# A minibinder against a fatty acid-binding protein homolog from Branchiostoma

The target is fatty acid-binding protein homolog 4-like, from the lancelet Branchiostoma; the sequence may be one domain of it. Proteins of this family are small barrels that carry fatty acids and similar lipids.

Target: MEKDANISQLTGRWRQDHSQNENYDEFLRENGLSWWIRKLVKLFKISPIEEYIVNGNQITYRQYTNQQRPSVDMTLTLGQPQNISMRGLGNFETVVSLDEYGRLVTRTKKASGEMVTTGRIDSQGQLELSILLPTGKTCRRVLKRVQ

Starting binder, 82 residues: MFFFFSFDPKEMFSLFKMFRKLFLEFLKELDGDHSPDSKKERKKLEKLFKDAQDEFLDFVKNNDVPDDLYREELRFFRRVRR

Here is the predicted structure of the unmutated complex.
Amino acid sequence: MEKDANISQLTGRWRQDHSQNENYDEFLRENGLSWWIRKLVKLFKISPIEEYIVNGNQITYRQYTNQQRPSVDMTLTLGQPQNISMRGLGNFETVVSLDEYGRLVTRTKKASGEMVTTGRIDSQGQLELSILLPTGKTCRRVLKRVQ
Amino acid sequence: MFFFFSFDPKEMFSLFKMFRKLFLEFLKELDGDHSPDSKKERKKLEKLFKDAQDEFLDFVKNNDVPDDLYREELRFFRRVRR
């Protein structure tokens, strides 16, 4: 399917390039990170490895904040609303889909509001995320592929 | 894509220990400076550290973290806690 070919480029491991962030502290705050953790993240440029595995209409997302075991491990089916409960992240409903331009769109609904992330791979092979926050601000994150 | 900064209890202890070390080193630098600006900064930093310590302890309580995972850190918290 054309859908598989387009998003299959997402498969791989990625690490954030902090130098290209916009409104990143606001994004972290909306995700519930305490102020002191946000300061450490900024000061030490803490970036977990984010892994995507695309298999048909399923996208597995893993996050590695230490080297061996993922701190986040979930599998999402395109177009299917899913209720997720995670330690440290609370409860939320999420829907992953593709828009008419083939970009990955993730809608996350919490009691505090909705966050909409649009992802694409740019001409340099970097993963660019545009995140519309509940506040109306847009956060920009850029991730580089790693081995 | 989803973004998740999720830290397990061991990682949270590591982050807090890193924060504590930076905080104590910065306080040490300020102790040699008796200017009014330095004293104001010291009070601000002490409040920030207390707020972070309280949030860390709340994380421990709210996530059912076993006491033995953070026993060394807990002894430190008892010494600086008010």

Every structure, and every gain, loss or tie described here, is a computer's estimate and not a laboratory measurement.

## The site

The target offers two kinds of surface. One is helical and greasy, centred on Trp35, Trp36, Ile37, Leu40 and Phe44. The other is formed by strands, where nonpolar residues such as Tyr61, Met74, Leu89 and Phe92 sit near polar ones such as Gln63, Thr65 and Arg87.

The binder meets them with two elements. Its opening loop, residues 1 to 7, runs mostly along the strands. Helix 1 lies against the tryptophans and their neighbours, helped by a few residues of helix 2. In the starting design, Glu11 hydrogen-bonds to target Thr65, and Glu55 to Ser34 and Trp36. This is the first working design; each step below changes the current one.

## 1. M1E, F19Y and F56N

Met1, in the binder's opening loop, rests against target Tyr52, Tyr61 and Leu129, while its backbone hydrogen-bonds to Thr117. Phe19, in helix 1, covers Trp35, Trp36 and Leu40. Phe56, in helix 2, only grazes Trp36.

Together the three substitutions are predicted to be harmful, and the starting design stays in place. The model cannot place the new residues reliably, so no replacement contacts can be read. One likely factor is the charge of Glu1 among largely nonpolar neighbours, though the trio is not separated.

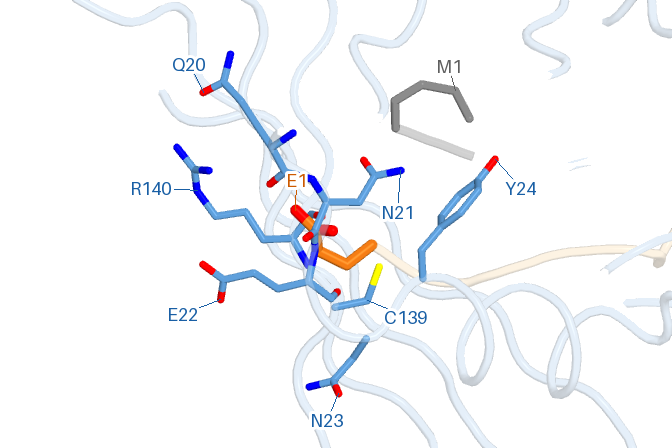
M1E laid onto the earlier pose, with the old side chain gray, the new one orange and target residues, including Tyr24 and Arg140, blue. Dashes in these pictures mark polar contacts in a single prediction; the discussion ignores those that don't recur across predictions.

## 2. M1N, E11Y and E55F

Met1 has the same neighbours as before. Glu11, at the start of helix 1, hydrogen-bonds to target Thr65 and lies against it. Glu55, in helix 2, hydrogen-bonds to Ser34 and Trp36.

This variant is predicted to bind worse than the working design, which is kept. Again the new side chains have no dependable position. A probable contributor is E55F, since a phenylalanine side chain cannot replace the hydrogen bonds to Ser34 and Trp36. The other two substitutions may matter as much.

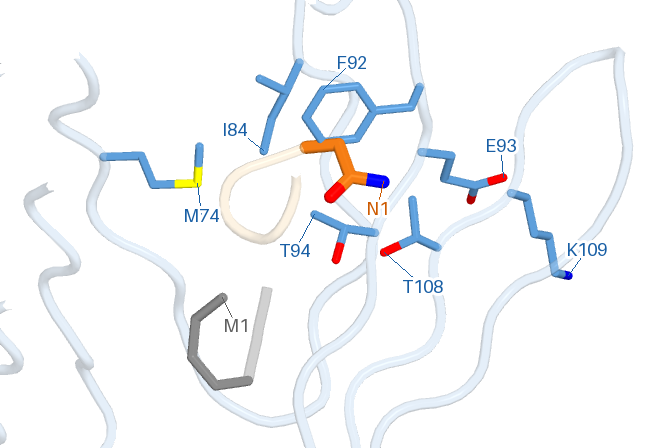
M1N laid onto the earlier pose, near target Met74, Phe92 and Thr108.

## 3. F19Y and E55D

F19Y returns, now paired with a shorter acid at position 55. Phe19 still covers target Trp35, Trp36 and Leu40, and Glu55 still hydrogen-bonds to Ser34 and Trp36.

Predicted affinity rises, and both substitutions enter the working design. Tyr19 stays against Trp35 and Trp36, without the contact to Leu40. Asp55 keeps both hydrogen bonds and now also rests on Trp36. The likely reason is conservation of chemistry: an aromatic ring remains beside the tryptophans, and an acid remains at 55. Which substitution helps more is unknown.

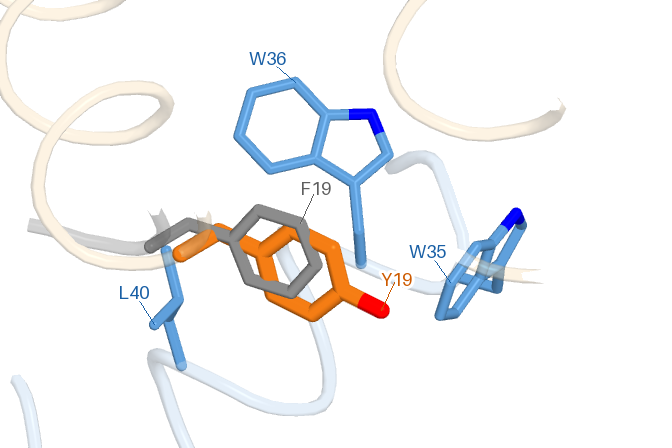
F19Y beside target Trp35, Trp36 and Leu40.

## 4. F2K and F4A

Both positions lie in the opening loop. Phe2 touches target Tyr61, Leu76 and Thr106. Phe4 reaches Val72, Met74, Leu89 and Phe92, and its backbone hydrogen-bonds to Gln63.

The pair scores far below the working design and is dropped. Neither new residue settles into a trustworthy position, so the contacts do not explain the size of the fall or show which substitution drives it.

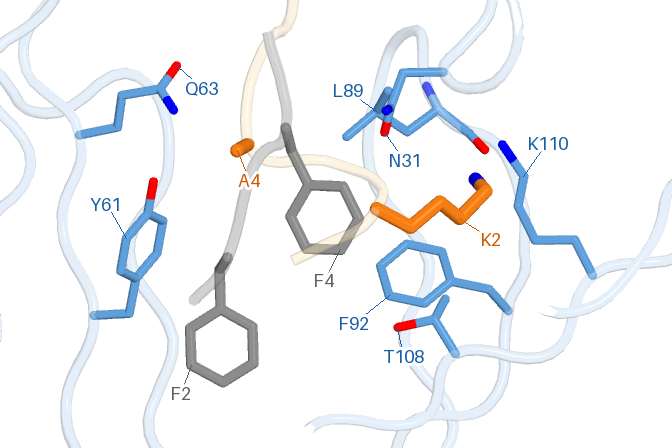
F2K and F4A laid onto the earlier pose, near target Tyr61, Gln63, Leu89 and Phe92.

## 5. S6N and L48N

The side chain of Ser6, in the loop, hydrogen-bonds to the backbone of target Arg87. Leu48, in helix 2, sits against Trp35.

The change is predicted to diminish binding severely, so the working design is unchanged. No reliable arrangement emerges for either asparagine. The two were changed together, and nothing in the contacts accounts for the result.

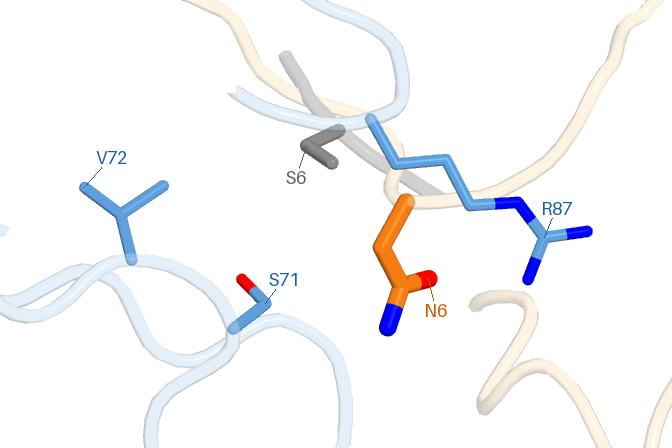
S6N near target Ser71, Val72 and Arg87.

## 6. F5T, F7L and E11Q

Phe5 fills a nonpolar area made by target Leu28, Leu33, Val41 and Pro48. Phe7 makes slight contact with Leu33, Ile37 and Thr65. Glu11 hydrogen-bonds to Thr65 and Asn66, and lies against Asn66.

Predicted affinity falls steeply, and none of the three is kept. The model loses confidence in where these residues go. F5T is a plausible part of the cause, because threonine is smaller and more polar than the phenylalanine it replaces, but the other two cannot be excluded.

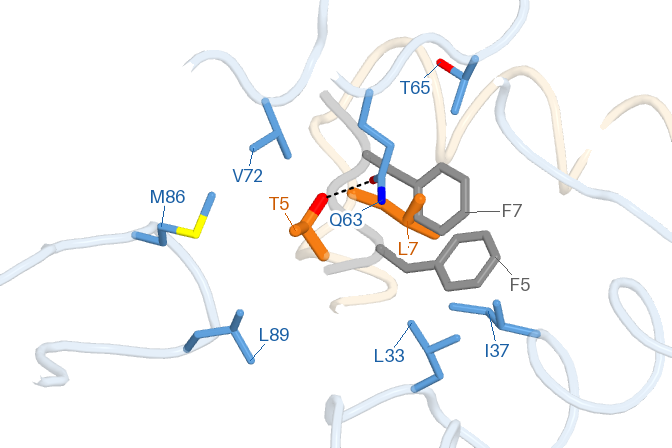
F5T and F7L near target Leu33, Ile37, Thr65 and Leu89.

## 7. S6Q, L15F and D55E

Ser6 holds the backbone of target Arg87 through its side chain. Leu15, in helix 1, lies against Trp36 and Leu40. Asp55 hydrogen-bonds to Ser34 and Trp36 and touches Trp36.

The trio is predicted to be strongly harmful; the working design stands. Its new side chains cannot be positioned with confidence. D55E restores the acid of the starting design, which made the same two hydrogen bonds, so it is not an obvious culprit. The contacts leave the cause open.

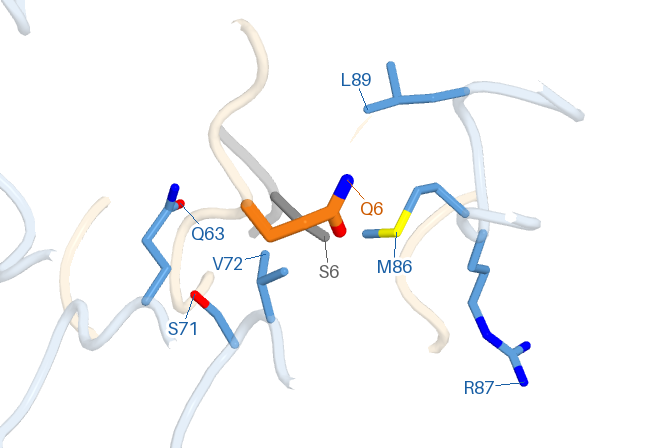
S6Q near target Ser71, Arg87 and Leu89.

## 8. M12Y, L15M and D55L

Met12, in helix 1, contacts target Trp36 and Ile37. Leu15 contacts Trp36 and Leu40, and Asp55 keeps its hydrogen bonds to Ser34 and Trp36.

This combination is predicted to bind much worse, and the working design carries on without it. Once more the new residues have no well-defined place. Leucine's side chain cannot form hydrogen bonds, so D55L probably contributes by giving up those to Ser34 and Trp36. The shares of M12Y and L15M remain unknown.

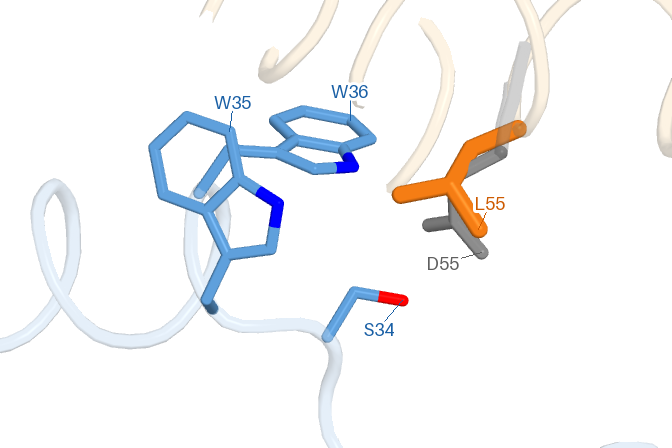
D55L laid onto the earlier pose, beside target Ser34, Trp35 and Trp36.

## 9. F3L, S6N and D51E

Phe3, in the loop, rests on target Phe27. Ser6 still hydrogen-bonds to the backbone of Arg87. Asp51, in helix 2, scarcely meets Trp35. S6N appears again, in different company from step 5.

The new variant scores above the working design and replaces it. Leu3 reaches Tyr24, Phe27, Pro48, Glu50 and Arg141. The side chain of Asn6 hydrogen-bonds to the backbones of both Ser71 and Arg87, and also touches Leu89. Glu51 still only skims Trp35, while Met1 adds a contact with Thr106. Asparagine's larger polar group may help it hold two partners where serine held one, though the three substitutions are not separated.

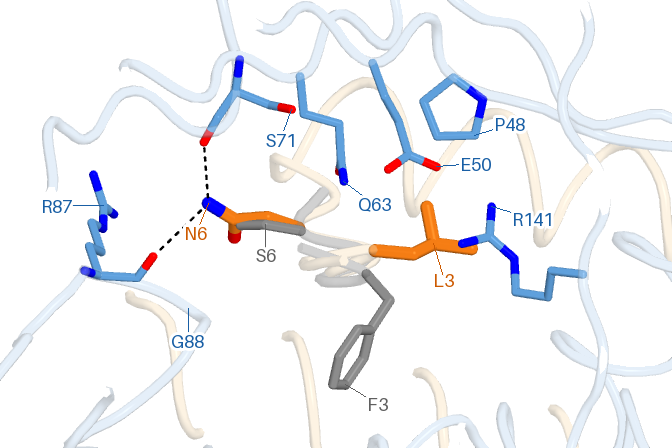
F3L and S6N near target Pro48, Glu50, Ser71, Arg87 and Arg141.

## 10. F4A and E11D

Phe4 now lies against target Leu89 and Phe92, with its backbone hydrogen-bonded to Gln63. Glu11 hydrogen-bonds to Thr65.

The pair is predicted to be helpful, and both substitutions are carried forward. Ala4 keeps the backbone bond to Gln63 and touches Phe27 and Asn31. Asp11 keeps its bond to Thr65 and rests against it. Around them, the backbone of Asn6 gains hydrogen bonds to Gln63 and Ser71, and Leu3 gains Phe92 but leaves Phe27 and Pro48. Phe2 loses a backbone bond to Tyr61. The small alanine may give the loop room to resettle, but E11D could also contribute.

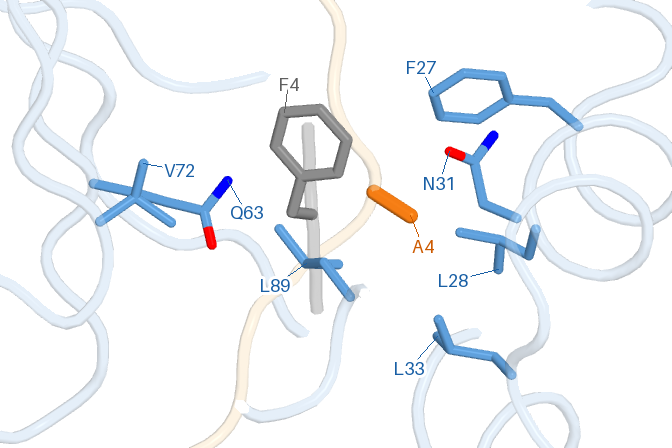
F4A near target Phe27, Asn31, Gln63 and Leu89.

## 11. F2K, F26E and L48N

Phe2 touches target Thr106. Phe26, late in helix 1, has no steady partner on the target. Leu48 lies against Trp35. F2K and L48N have each been tried before, in other combinations.

Predicted affinity rises again, and all three join the working design. Lys2 now lies along Thr117, Leu129 and Ile131. Glu26 forms a salt bridge with Lys39, and Asn48 keeps its contact with Trp35. Asn6 also gains contact with Ser71. The attraction of opposite charges between Glu26 and Lys39 is the clearest candidate for the gain, although no variant isolates it.

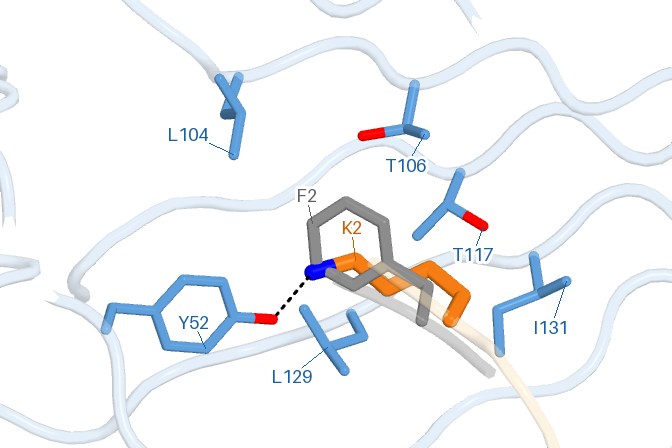
F2K near target Thr106, Thr117, Leu129 and Ile131.

## 12. L3F and E73I

This step puts phenylalanine back at position 3. Since the loop resettled, Leu3 rests on target Met74, Leu89 and Phe92. Glu73, in helix 3, has no steady contact with the target.

The change is predicted to boost binding, and the result becomes the working design. Phe3 keeps all three neighbours, adds Tyr61, and gains a backbone hydrogen bond to Gln63. Ile73 still meets nothing on the target. Phenylalanine's larger nonpolar surface probably suits this greasy patch; any effect of E73I is not visible in the contacts.

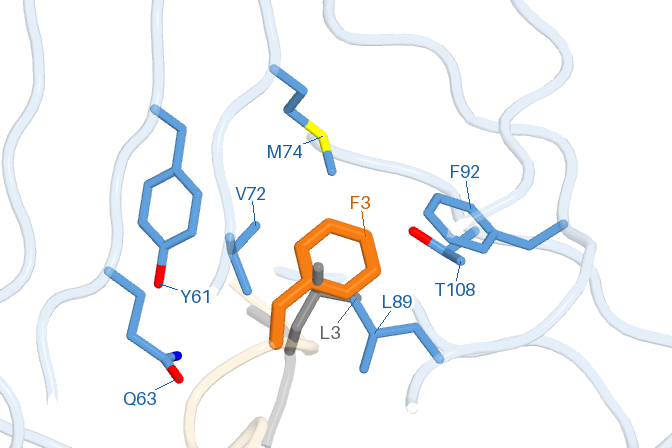
L3F among target Tyr61, Gln63, Met74, Leu89 and Phe92.

## 13. L15I, Y19I and F56L

Leu15 contacts target Trp36 and Leu40. Tyr19 covers Trp35, Trp36 and Leu40, and Phe56 brushes Trp36.

The three together are predicted to be very harmful, and the working design is retained. No dependable placement is found for the new side chains. Y19I removes an aromatic ring from beside two tryptophans, which may explain part of the drop; the other two substitutions blur the picture.

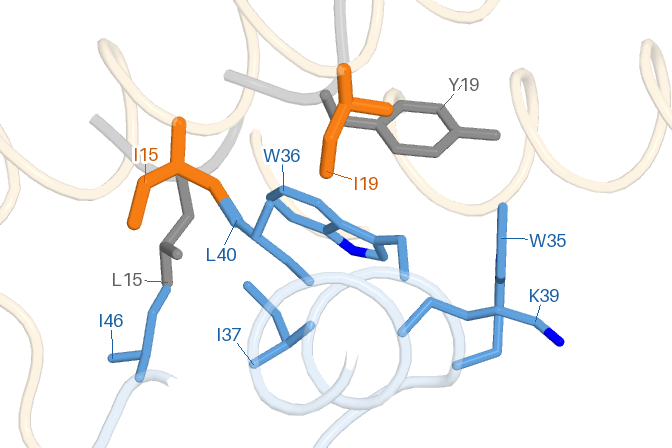
Y19I and L15I near target Trp35, Trp36 and Leu40.

## 14. A4L, D8S and F16L

Ala4 touches target Phe27. Asp8, in the loop, makes marginal contact with Gln67, and Phe16, in helix 1, lies on Trp36.

These substitutions are predicted to be neutral overall, so the working design is left as it is. Leu4 gains Pro48, Glu50 and Arg141 while keeping Phe27. Ser8 and Leu16 keep their predecessors' contacts. Phe5 gains a backbone bond to Gln63, and Asp11 touches Thr65. Against this, Asn6 loses its backbone bond to Ser71 and its contact with Val72. The gains and losses may simply offset each other.

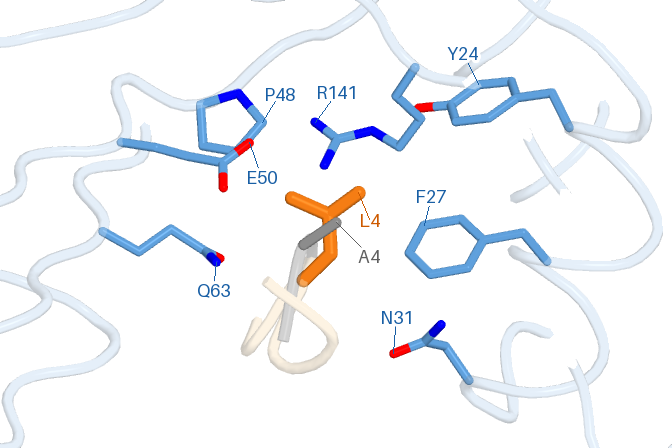
A4L near target Phe27, Pro48, Glu50 and Arg141.

## 15. M18A, E51A and A52L

Met18, in helix 1, reaches target Leu40 and Phe44. Glu51 has only a fleeting contact with Trp35, and Ala52, in helix 2, sits on Trp36.

The variant scores far below the working design and is set aside. Ala18 keeps Phe44 but loses Leu40, Ala51 is as marginal as before, and Leu52 touches both Trp35 and Trp36. Phe7 gains Val41 and Leu22 gains Phe44. Elsewhere, Tyr19 leaves Trp36, Asn48 leaves Trp35, and the salt bridge from Glu26 to Lys39 disappears. Those losses probably outweigh the added contacts, but they cannot be assigned to a single substitution.

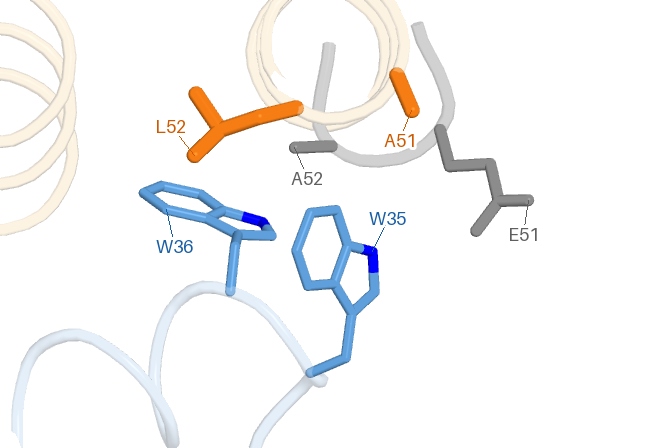
A52L and E51A beside target Trp35 and Trp36.

## 16. M1S, A4G and N48D

Met1 rests on target Tyr52 and Tyr61, Ala4 on Phe27, and Asn48 on Trp35.

The trio is predicted to be harmless but no improvement, and the working design does not change. Ser1 stays against Tyr61 and hydrogen-bonds to it, while its backbone bonds to Glu50 and Arg141. Gly4 gives up Phe27 but makes a backbone bond to Gln63. Asp48 still touches Trp35, and Asp11 adds contact with Thr65. New polar contacts may balance the lost nonpolar ones.

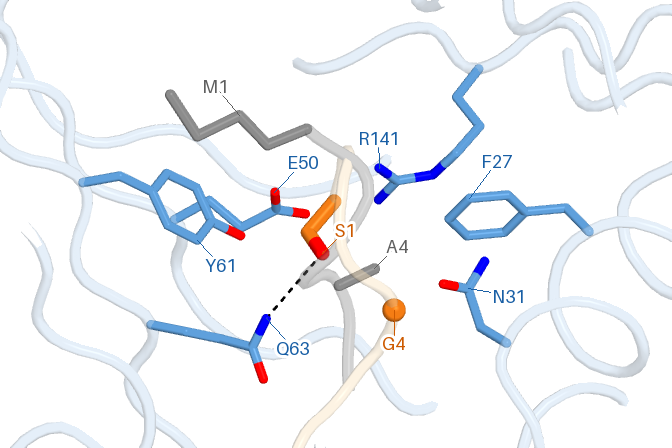
M1S and A4G, with the old binder laid onto the new pose, near target Phe27, Glu50, Tyr61 and Gln63.

## The overall best

The best design is the one reached in step 12, predicted to bind far better than the start. It carries F2K, F4A, S6N, E11D, F19Y, F26E, L48N, D51E, E55D and E73I; position 3 is phenylalanine, as at the outset.

Final binder: MKFAFNFDPKDMFSLFKMYRKLFLEELKELDGDHSPDSKKERKKLEKNFKEAQDDFLDFVKNNDVPDDLYREILRFFRRVRR

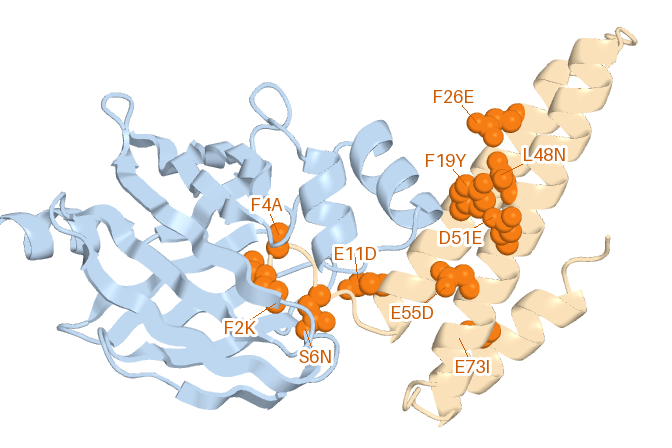
The whole final complex, with the target pale blue, the binder pale orange and the side chains that differ from the start as orange spheres.

## What this target wants from a binder

The predictions favor a nonpolar helix 1 against the target's Trp35, Trp36 and Leu40. Position 19 favors an aromatic residue: phenylalanine and tyrosine both serve, while isoleucine appears only in a failing set. Leucine is the safe choice at 15, since phenylalanine, methionine and isoleucine all appear in failing sets. Keeping Met12 and Met18 is also prudent. Position 16 seems to accept phenylalanine or leucine.

Around this greasy core, a few polar positions matter. An acid at 55 can hydrogen-bond to Ser34 and Trp36; phenylalanine and leucine there are best avoided. Aspartate at 11 suits Thr65, and glutamate at 26 can pair with Lys39. Position 48 is tolerant, with leucine, asparagine and aspartate all keeping contact with Trp35.

In the loop, phenylalanine looks well suited to positions 3, 5 and 7, and asparagine to position 6, where it can hold the backbones of Ser71 and Arg87. Position 4 can be small, and leucine or glycine there brings no predicted gain. Methionine or serine is a better bet at position 1 than glutamate or asparagine.

One caution covers all of this. F2K, F4A, S6N and L48N each appear in a failing combination and later in an improved one. Substitutions were always grouped, so the effect of any one may depend on its company, and testing them singly would be the most informative next move.